A loop tryptophan, with arginines close by, marks the binding site on this target, a bacterial HNH nuclease domain-containing protein. The binder was a helical miniprotein of 84 residues. All complexes were modeled, and every binding outcome is a prediction rather than a measurement.

Target sequence: MTKSAALVALCALARPNAGACSWCASPLPKGRRMWCRDRCATAFWKNHWWSRARRAAKHRDKYACVRCGGGRPLEVNHIVACCGAHGTISCAHHLENLETLCVPCHLHHTASSETS

Starting binder: SEAEELVRLVGEALRLSPRDRRRALRFLREDATPEQIRLALEYARRRIREEGREGFAERIGRADTPEELMIKVFLDAEEAAAAQ

Predicted complex (target, then binder):
């Protein structure tokens, strides 16, 4: 089992099922192993490959800080760390766990999340 | 470039269409780091040298998209590097 297949088996966004698409659960066409169509693979990797997830979050947030509406420079923040360290591939990158912040708001978020 | 060479090696071994090769190259340029590409290229060269193109292709296996194929090569390269 490859690392990508193992990740799909554990991910709540994916639907690992023999003979069915791991994203949408539709039956797999002949010649497909995991995704019924390329858009399903795209949807999965937007939520698991950092470069894509980061870009998708900025696009969703209209390239503006979700807290103040401010512009550049922008960063993408993980709302909650999930299941360990953030790497290139992680469930921490689920789009609902990401928000676009300007640098000042990102610094305030980081300081506010520290325990006393 | 190293990205182009990696796509050539993988594309020849796995018989990727020109369109799939262009998709793979775009993925590498937009979504991979130079270090990921370098490590994957070193891995691919080593496997092809030791096992031939057919052996490399069998080790990597199939993927539904060329982007996912590149990800599989990256993961295999990382695993091989960690084992040393």
């Amino acid at each position: 089992m490859t690392k990508s297949a193992a990740l799909v088996a554990l991910c709540a966004l994916a639907r690992p099922n023999a003979g069915a698409c791991s994203w949408c659960a539709s039956p797999l066409p002949k010649g497909r192993r995991m995704w019924c169509r390329d858009r399903c693979a795209t949807a999965f990797w937007k939520n698991h490959w950092w470069s894509r997830a980061r870009r998708a979050a900025k696009h969703r947030d209209k390239y503006a800080c979700v807290r103040c509406g401010g512009g550049r420079p922008l960063e993408v923040n993980h709302i909650v760390a999930c299941c360990g360290a953030h790497g290139t591939i992680s469930c921490a990158h689920h789009l609902e766990n990401l928000e676009t912040l300007c640098v000042p708001c990102h610094l305030h978020h980081t300081a506010s999340s520290e325990t006393s | 470039s190293e990205a182009e060479e990696l796509v050539r090696l993988v594309g020849e071994a796995l018989r990727l269409s020109p369109r799939d090769r262009r998709r793979a190259l775009r993925f590498l340029r937009e979504d991979a780091t130079p270090e990921q590409i370098r490590l994957a290229l070193e891995y691919a060269r080593r496997r092809i040298r030791e096992e031939g193109r057919e052996g490399f292709a069998e080790r990597i296996g199939r993927a539904d998209t060329p982007e996912e194929l590149m990800i599989k090569v990256f993961l295999d390269a990382e695993e091989a590097a960690a084992a040393q």

The binder's helix 2 lay against target W49, S51, R52 and R55. A binder loop ran along target R32 to W35, and helix 5 covered target W35, W45 and W49. Substitutions always refer to the binder, and each was made on the current lead, initially the starting design.

## Round 1

D31T, Q36H, F74Y and L75Q came together. D31 had hydrogen-bonded to target W49 and S51 and formed salt bridges with R52 and R55. Q36 had grazed target W49 and T88, F74 had rested on W49, and L75 on K3 and I89. Predicted binding was greatly reduced. No reliable pose emerged, so the lost charge at 31 was only one suspect.

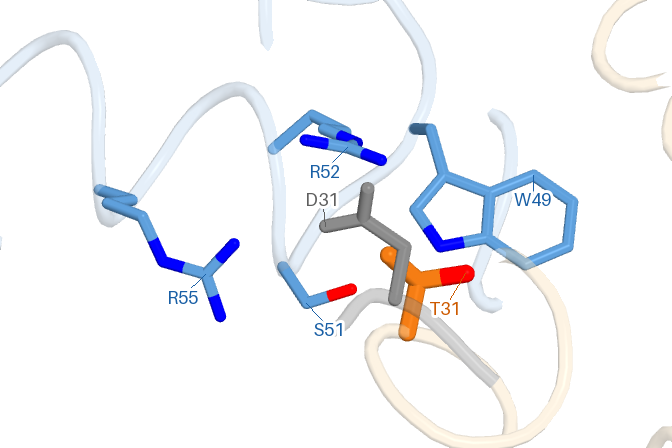
D31T beside target W49, S51, R52 and R55, with the old side chain gray, the new one orange and target residues blue. In every panel, a dashed line is a polar contact in that particular model; some don't hold up in repeat predictions, and the text doesn't count them.

## Round 2

F27V shrank a ring that had lain against target W49 and R52, while D31N neutralized the aspartate bridging R52 and R55. The variant scored far below the current lead. Its placement was uncertain; lost packing, lost charge or both could have been responsible.

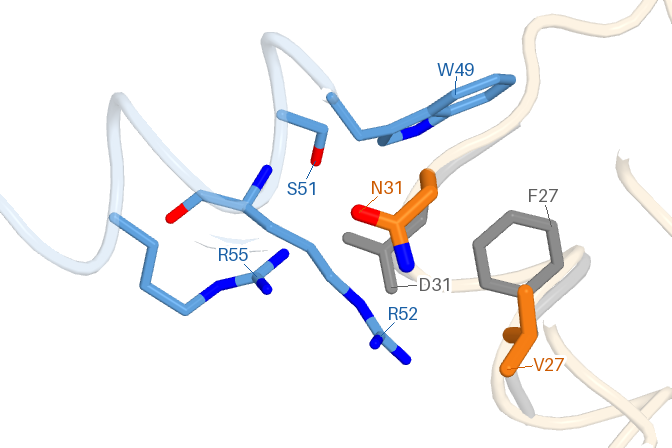
D31N and F27V, laid onto the earlier pose, with target W49, S51, R52 and R55.

## Round 3

D64M was paired with F74I. The loop residue D64 had hydrogen-bonded to the backbone of target R33, M34 and W35, and F74 had touched W49. By the model, this design was much less likely to bind. It found no dependable pose, perhaps because methionine cannot replace a carboxylate's hydrogen bonds, though F74I may have contributed.

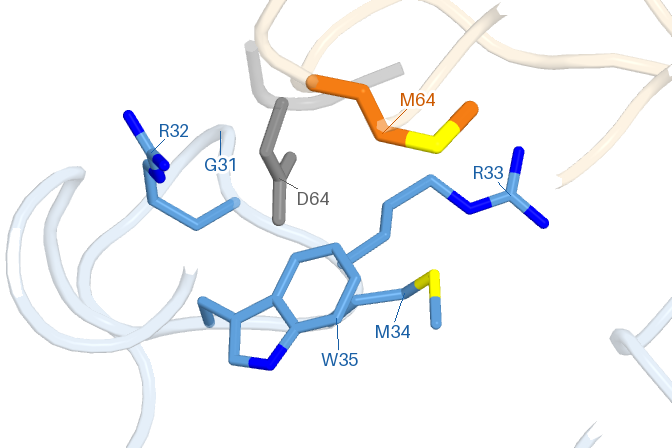
D64M near target G31, R32, R33, M34 and W35.

## Round 4

K72F replaced a helix 5 lysine that had only brushed target T2. It came out ahead in the prediction and became the current lead. The phenylalanine packed against target K3, while binder R59 gained a backbone hydrogen bond with K3 and binder E68 a hydrogen bond to W45. The ring probably suited the aliphatic stem of K3 better than another positive side chain did.

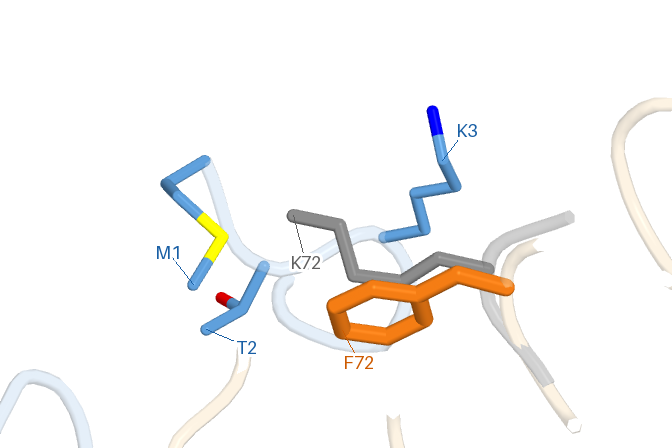
K72F beside target M1, T2 and K3.

## Round 5

D31Q alone changed the helix 2 aspartate engaging target W49, S51, R52 and R55. Predicted binding fell sharply. Glutamine merely packed on W49, without the salt bridges or hydrogen bonds, and binder E30 lost its backbone bond to target S51. This arginine-rich spot appeared to need a short, negative side chain.

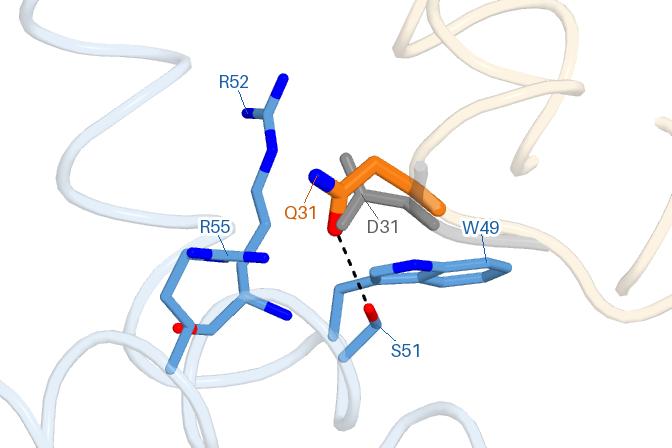
D31Q with target W49, S51, R52 and R55.

## Round 6

D64E lengthened the acid bound to the backbone of target R33 to W35 by one methylene. It scored far below the current lead. Glutamate kept those hydrogen bonds and added a salt bridge with target R32, although binder E30 lost its bond to S51. The contacts did not readily explain so large a drop; the extra length may have shifted the binder's seating.

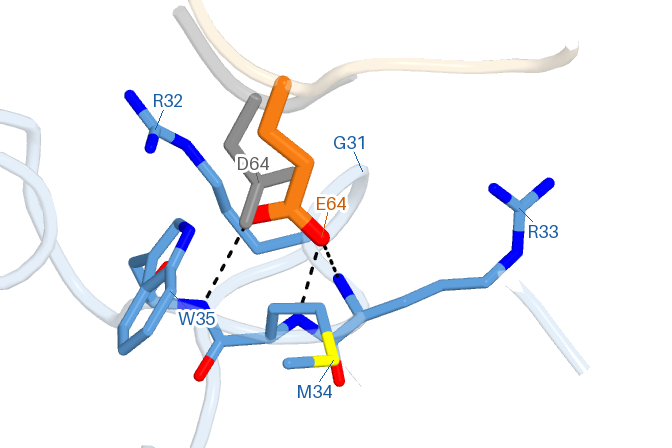
D64E against target G31, R32, R33, M34 and W35.

## Round 7

E30Q and E68V removed two acids. E30 had made backbone hydrogen bonds with target S51 and R55, and E68 had both packed against and hydrogen-bonded to W35 and W45. The pair came out far behind in the prediction, with no settled pose. Valine cannot accept a hydrogen bond from an indole NH, a plausible but unisolated cause.

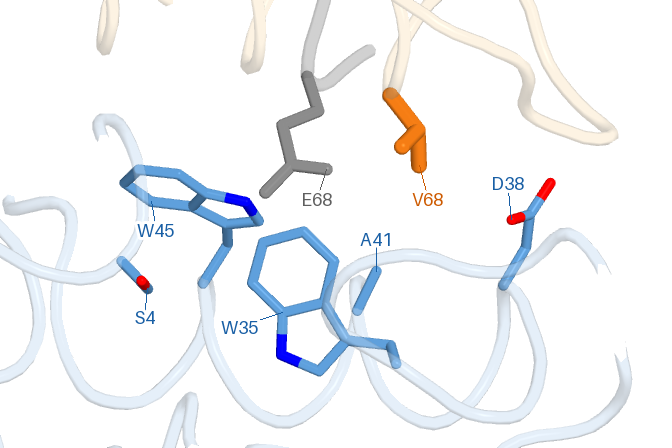
E68V among target S4, W35, D38, A41 and W45.

## Round 8

D64Y altered the aspartate on the target's R33 to W35 backbone, and D76N an aspartate paired with target K3. Binding became much less likely, by the model. The complex was not confidently placed. Tyrosine may have been too bulky for the loop, and asparagine could not retain the salt bridge.

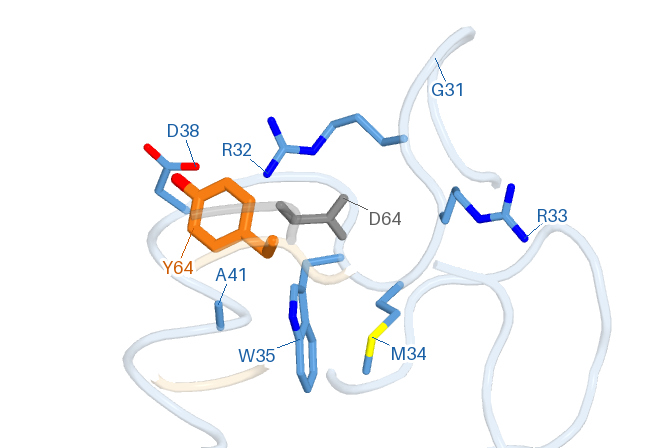
D64Y with target G31 to W35, D38 and A41.

## Round 9

This round combined F27Y, Q36R, G61S and F72V. F27 had contacted target W49 and R52, Q36 had hydrogen-bonded to T88, and F72 had leaned on K3; G61 had no lasting partner. Predicted binding was strongly reduced. Without a trustworthy pose, the loss could not be traced to any one substitution.

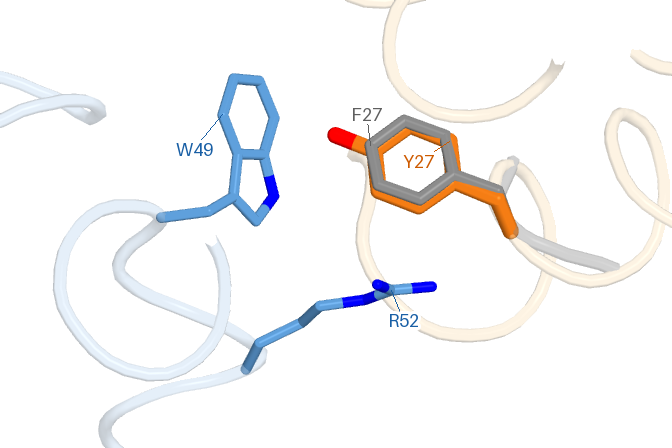
F27Y, laid onto the earlier pose, beside target W49 and R52.

## Round 10

F27I, D31N, I71V and F74M all changed neighbors of target W49. F27 had also touched target R52, I71 had touched W45, and D31 had bridged R52 and R55. The design scored far lower and lacked a credible pose. Thinning the hydrophobic cover on the tryptophans while removing a charge probably cost too much.

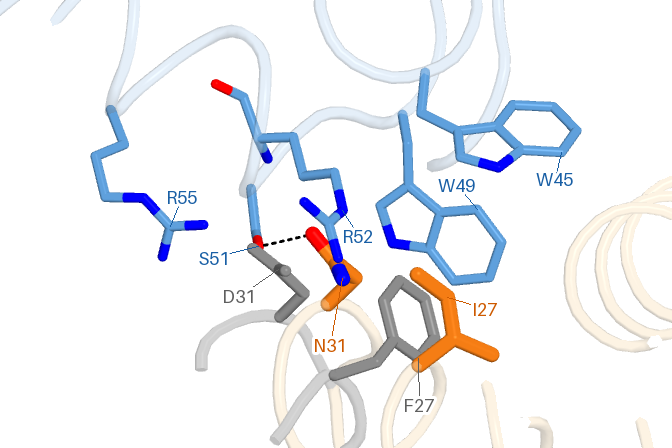
D31N and F27I with target W45, W49, S51, R52 and R55.

## Round 11

R23Q, D31N, F72Q and D76S were tried together. R23 had formed a salt bridge with target D38, D31 with R52 and R55, and D76 with K3, against which F72 had packed. The prediction put the variant far behind. No clear pose remained, consistent with neutral, polar residues replacing complementary charges and a ring.

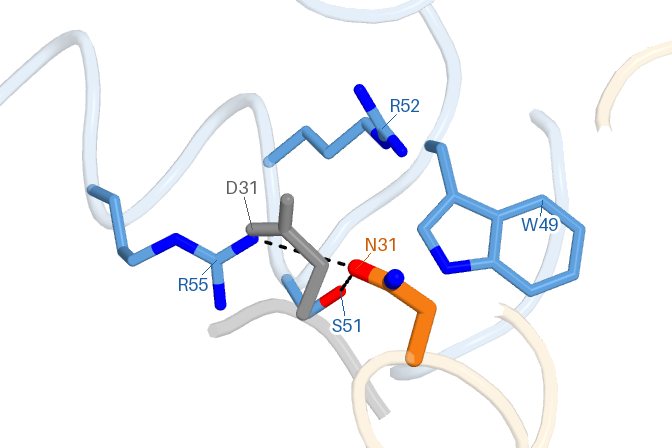
D31N near target W49, S51, R52 and R55.

## Round 12

R23L removed the arginine paired with target D38, and E67K reversed the charge of a glutamate that had skimmed R52. Predicted binding was much reduced. L23 held no steady contact, while K67 packed on target A41, W45 and R52, bringing like charges together. The lost salt bridge and new repulsion probably outweighed that packing.

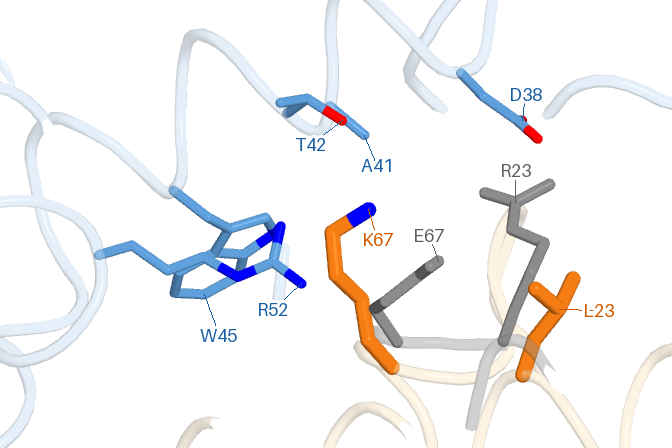
E67K and R23L with target D38, A41, T42, W45 and R52.

## Round 13

E30L replaced the glutamate that made backbone hydrogen bonds with target S51 and R55. Predicted binding was essentially unchanged, and the current lead stayed. Leucine preserved both bonds, presumably because main-chain contacts here did not depend on an acidic side chain.

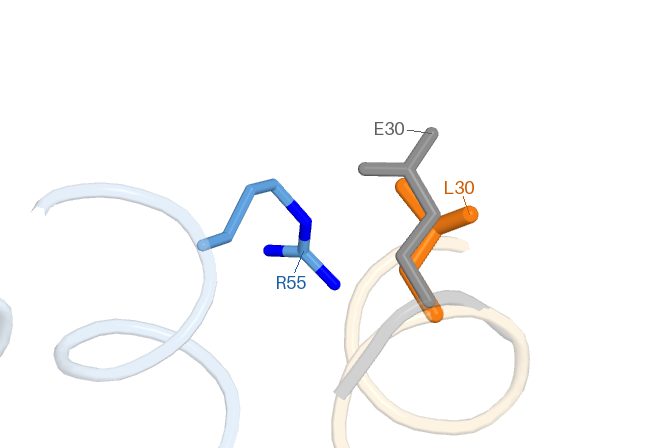
E30L beside target R55.

## Round 14

The substitutions were E30Q, D31E, E68D and L75F. E30 and D31 had engaged the target around S51 and R55, E68 had held W35 and W45, and L75 had touched I89. The variant was far less likely to bind, by the model.

Q30 lost steady contact. E31 kept the salt bridges but lost the backbone bond to target W49, D68 no longer packed on W45, and F75 touched A6 instead of I89. Conserving charge was evidently insufficient, and side-chain length may have mattered too.

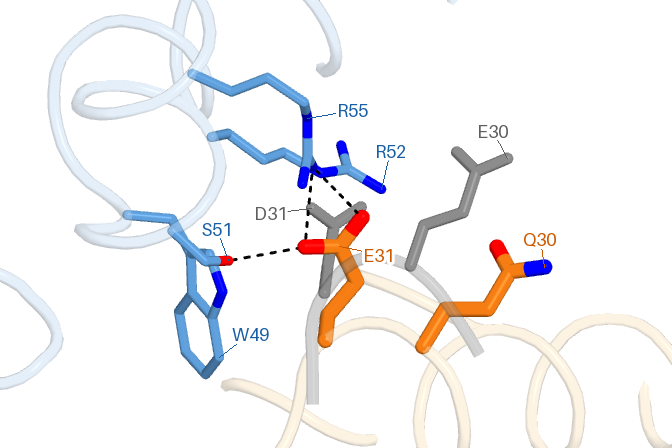
D31E and E30Q with target W49, S51, R52 and R55.

## Round 15

D31K and E68L replaced the acids facing target R52 and R55, and W35 and W45, respectively. The design came out far behind in the prediction and had no reliable pose. Lysine would be expected to repel the arginines, and leucine's side chain could not hydrogen-bond to the tryptophans.

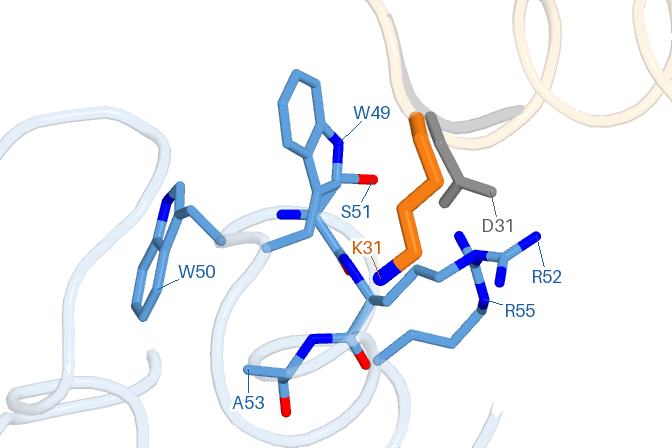
D31K, laid onto the earlier pose, with target W49, W50, S51, R52, A53 and R55.

## Round 16

E50R changed a helix 3 residue with no regular target contact, and F74Y added a hydroxyl to the ring on target W49. Predicted binding improved, making this the current lead. Y74 stayed on W49 and also packed against and hydrogen-bonded to target T88, whereas R50 found no partner. Binder E30 and D31 lost their hydrogen bonds to target S51.

The tyrosine was the likelier contributor, though it was not tested alone. Its presence in round 1 suggested that the accompanying substitutions had caused that loss.

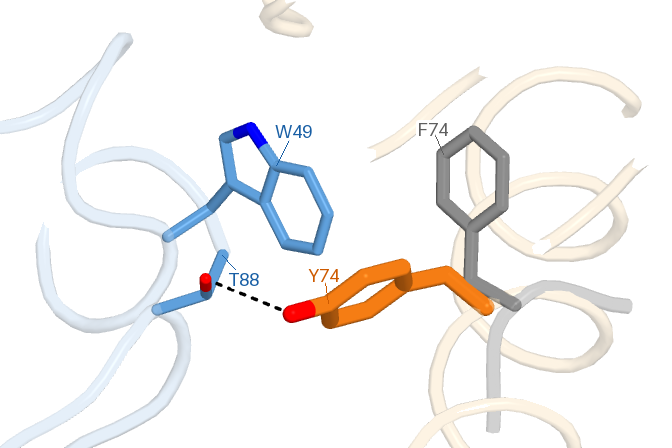
F74Y with target W49 and T88.

## Round 17

E2L, V7A, A32Y and L41A changed binder positions in helix 1, the loop after helix 2, and helix 3, none in steady contact with the target. The variant scored above the current lead and replaced it. Y32 packed on target W49, and binder D31 regained its hydrogen bond to S51; the other new residues stayed off the interface. Extra aromatic cover on W49 was a reasonable explanation, but the gain belonged to the set.

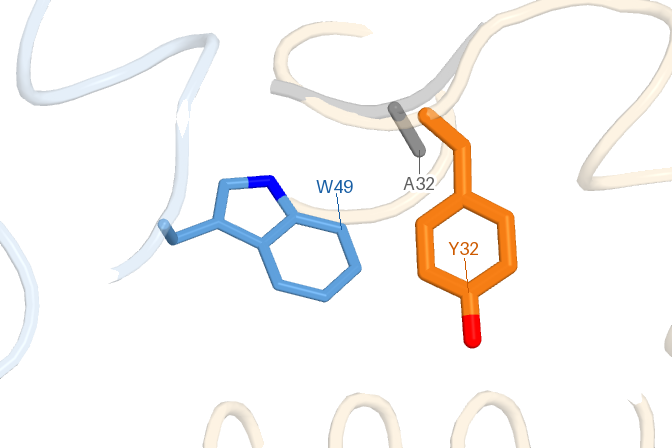
A32Y beside target W49.

## Round 18

R50E restored the original glutamate, and E58A trimmed a helix 4 side chain. Neither R50 nor E58 had a steady target partner. The variant scored about level with the current lead, which was kept. Both positions remained out of contact, supporting the inference that Y74 had driven the gain in round 16.

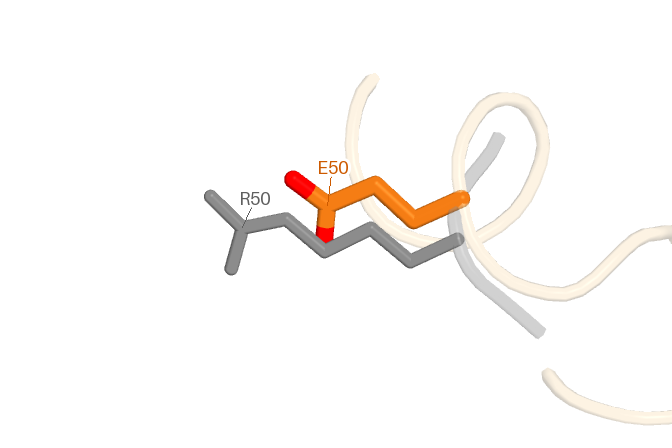
R50E, with no target residue close enough to be drawn.

## The final design

The best design came from round 17 and carried E2L, V7A, A32Y, L41A, E50R, K72F and F74Y. Its interface was confidently modeled, and its predicted binding was far better than the starting design's.

Final binder: SLAEELARLVGEALRLSPRDRRRALRFLREDYTPEQIRLAAEYARRRIRREGREGFAERIGRADTPEELMIFVYLDAEEAAAAQ

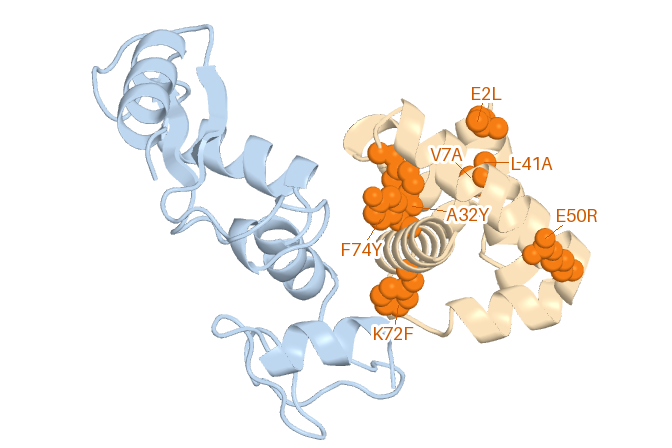
The final complex, with the target pale blue, the binder pale orange and side chains differing from the start as orange spheres.

## What this target wants

The predictions favored aspartate at binder 31, facing target R52 and R55, and at 64, against the backbone of target R33 to W35. Every design replacing either fared much worse, including the lone substitutions D31Q and D64E.

They also favored phenylalanine at 72 against target K3, and a hydrophobic, largely aromatic surround for target W49, built from binder F27, Y32, I71 and Y74, the last also reaching target T88. Binder E68 at target W35 and W45, R23 at D38, D76 at K3 and L75 at I89 completed the preferred pattern. Apart from F72, these preferences rested on combined substitutions. Binder position 30 tolerated leucine, and 50 and 58 appeared permissive.

The modeled results argued against lengthening or neutralizing the two central aspartates, shrinking the side chains around target W49, and placing positive charge beside target R52 and R55.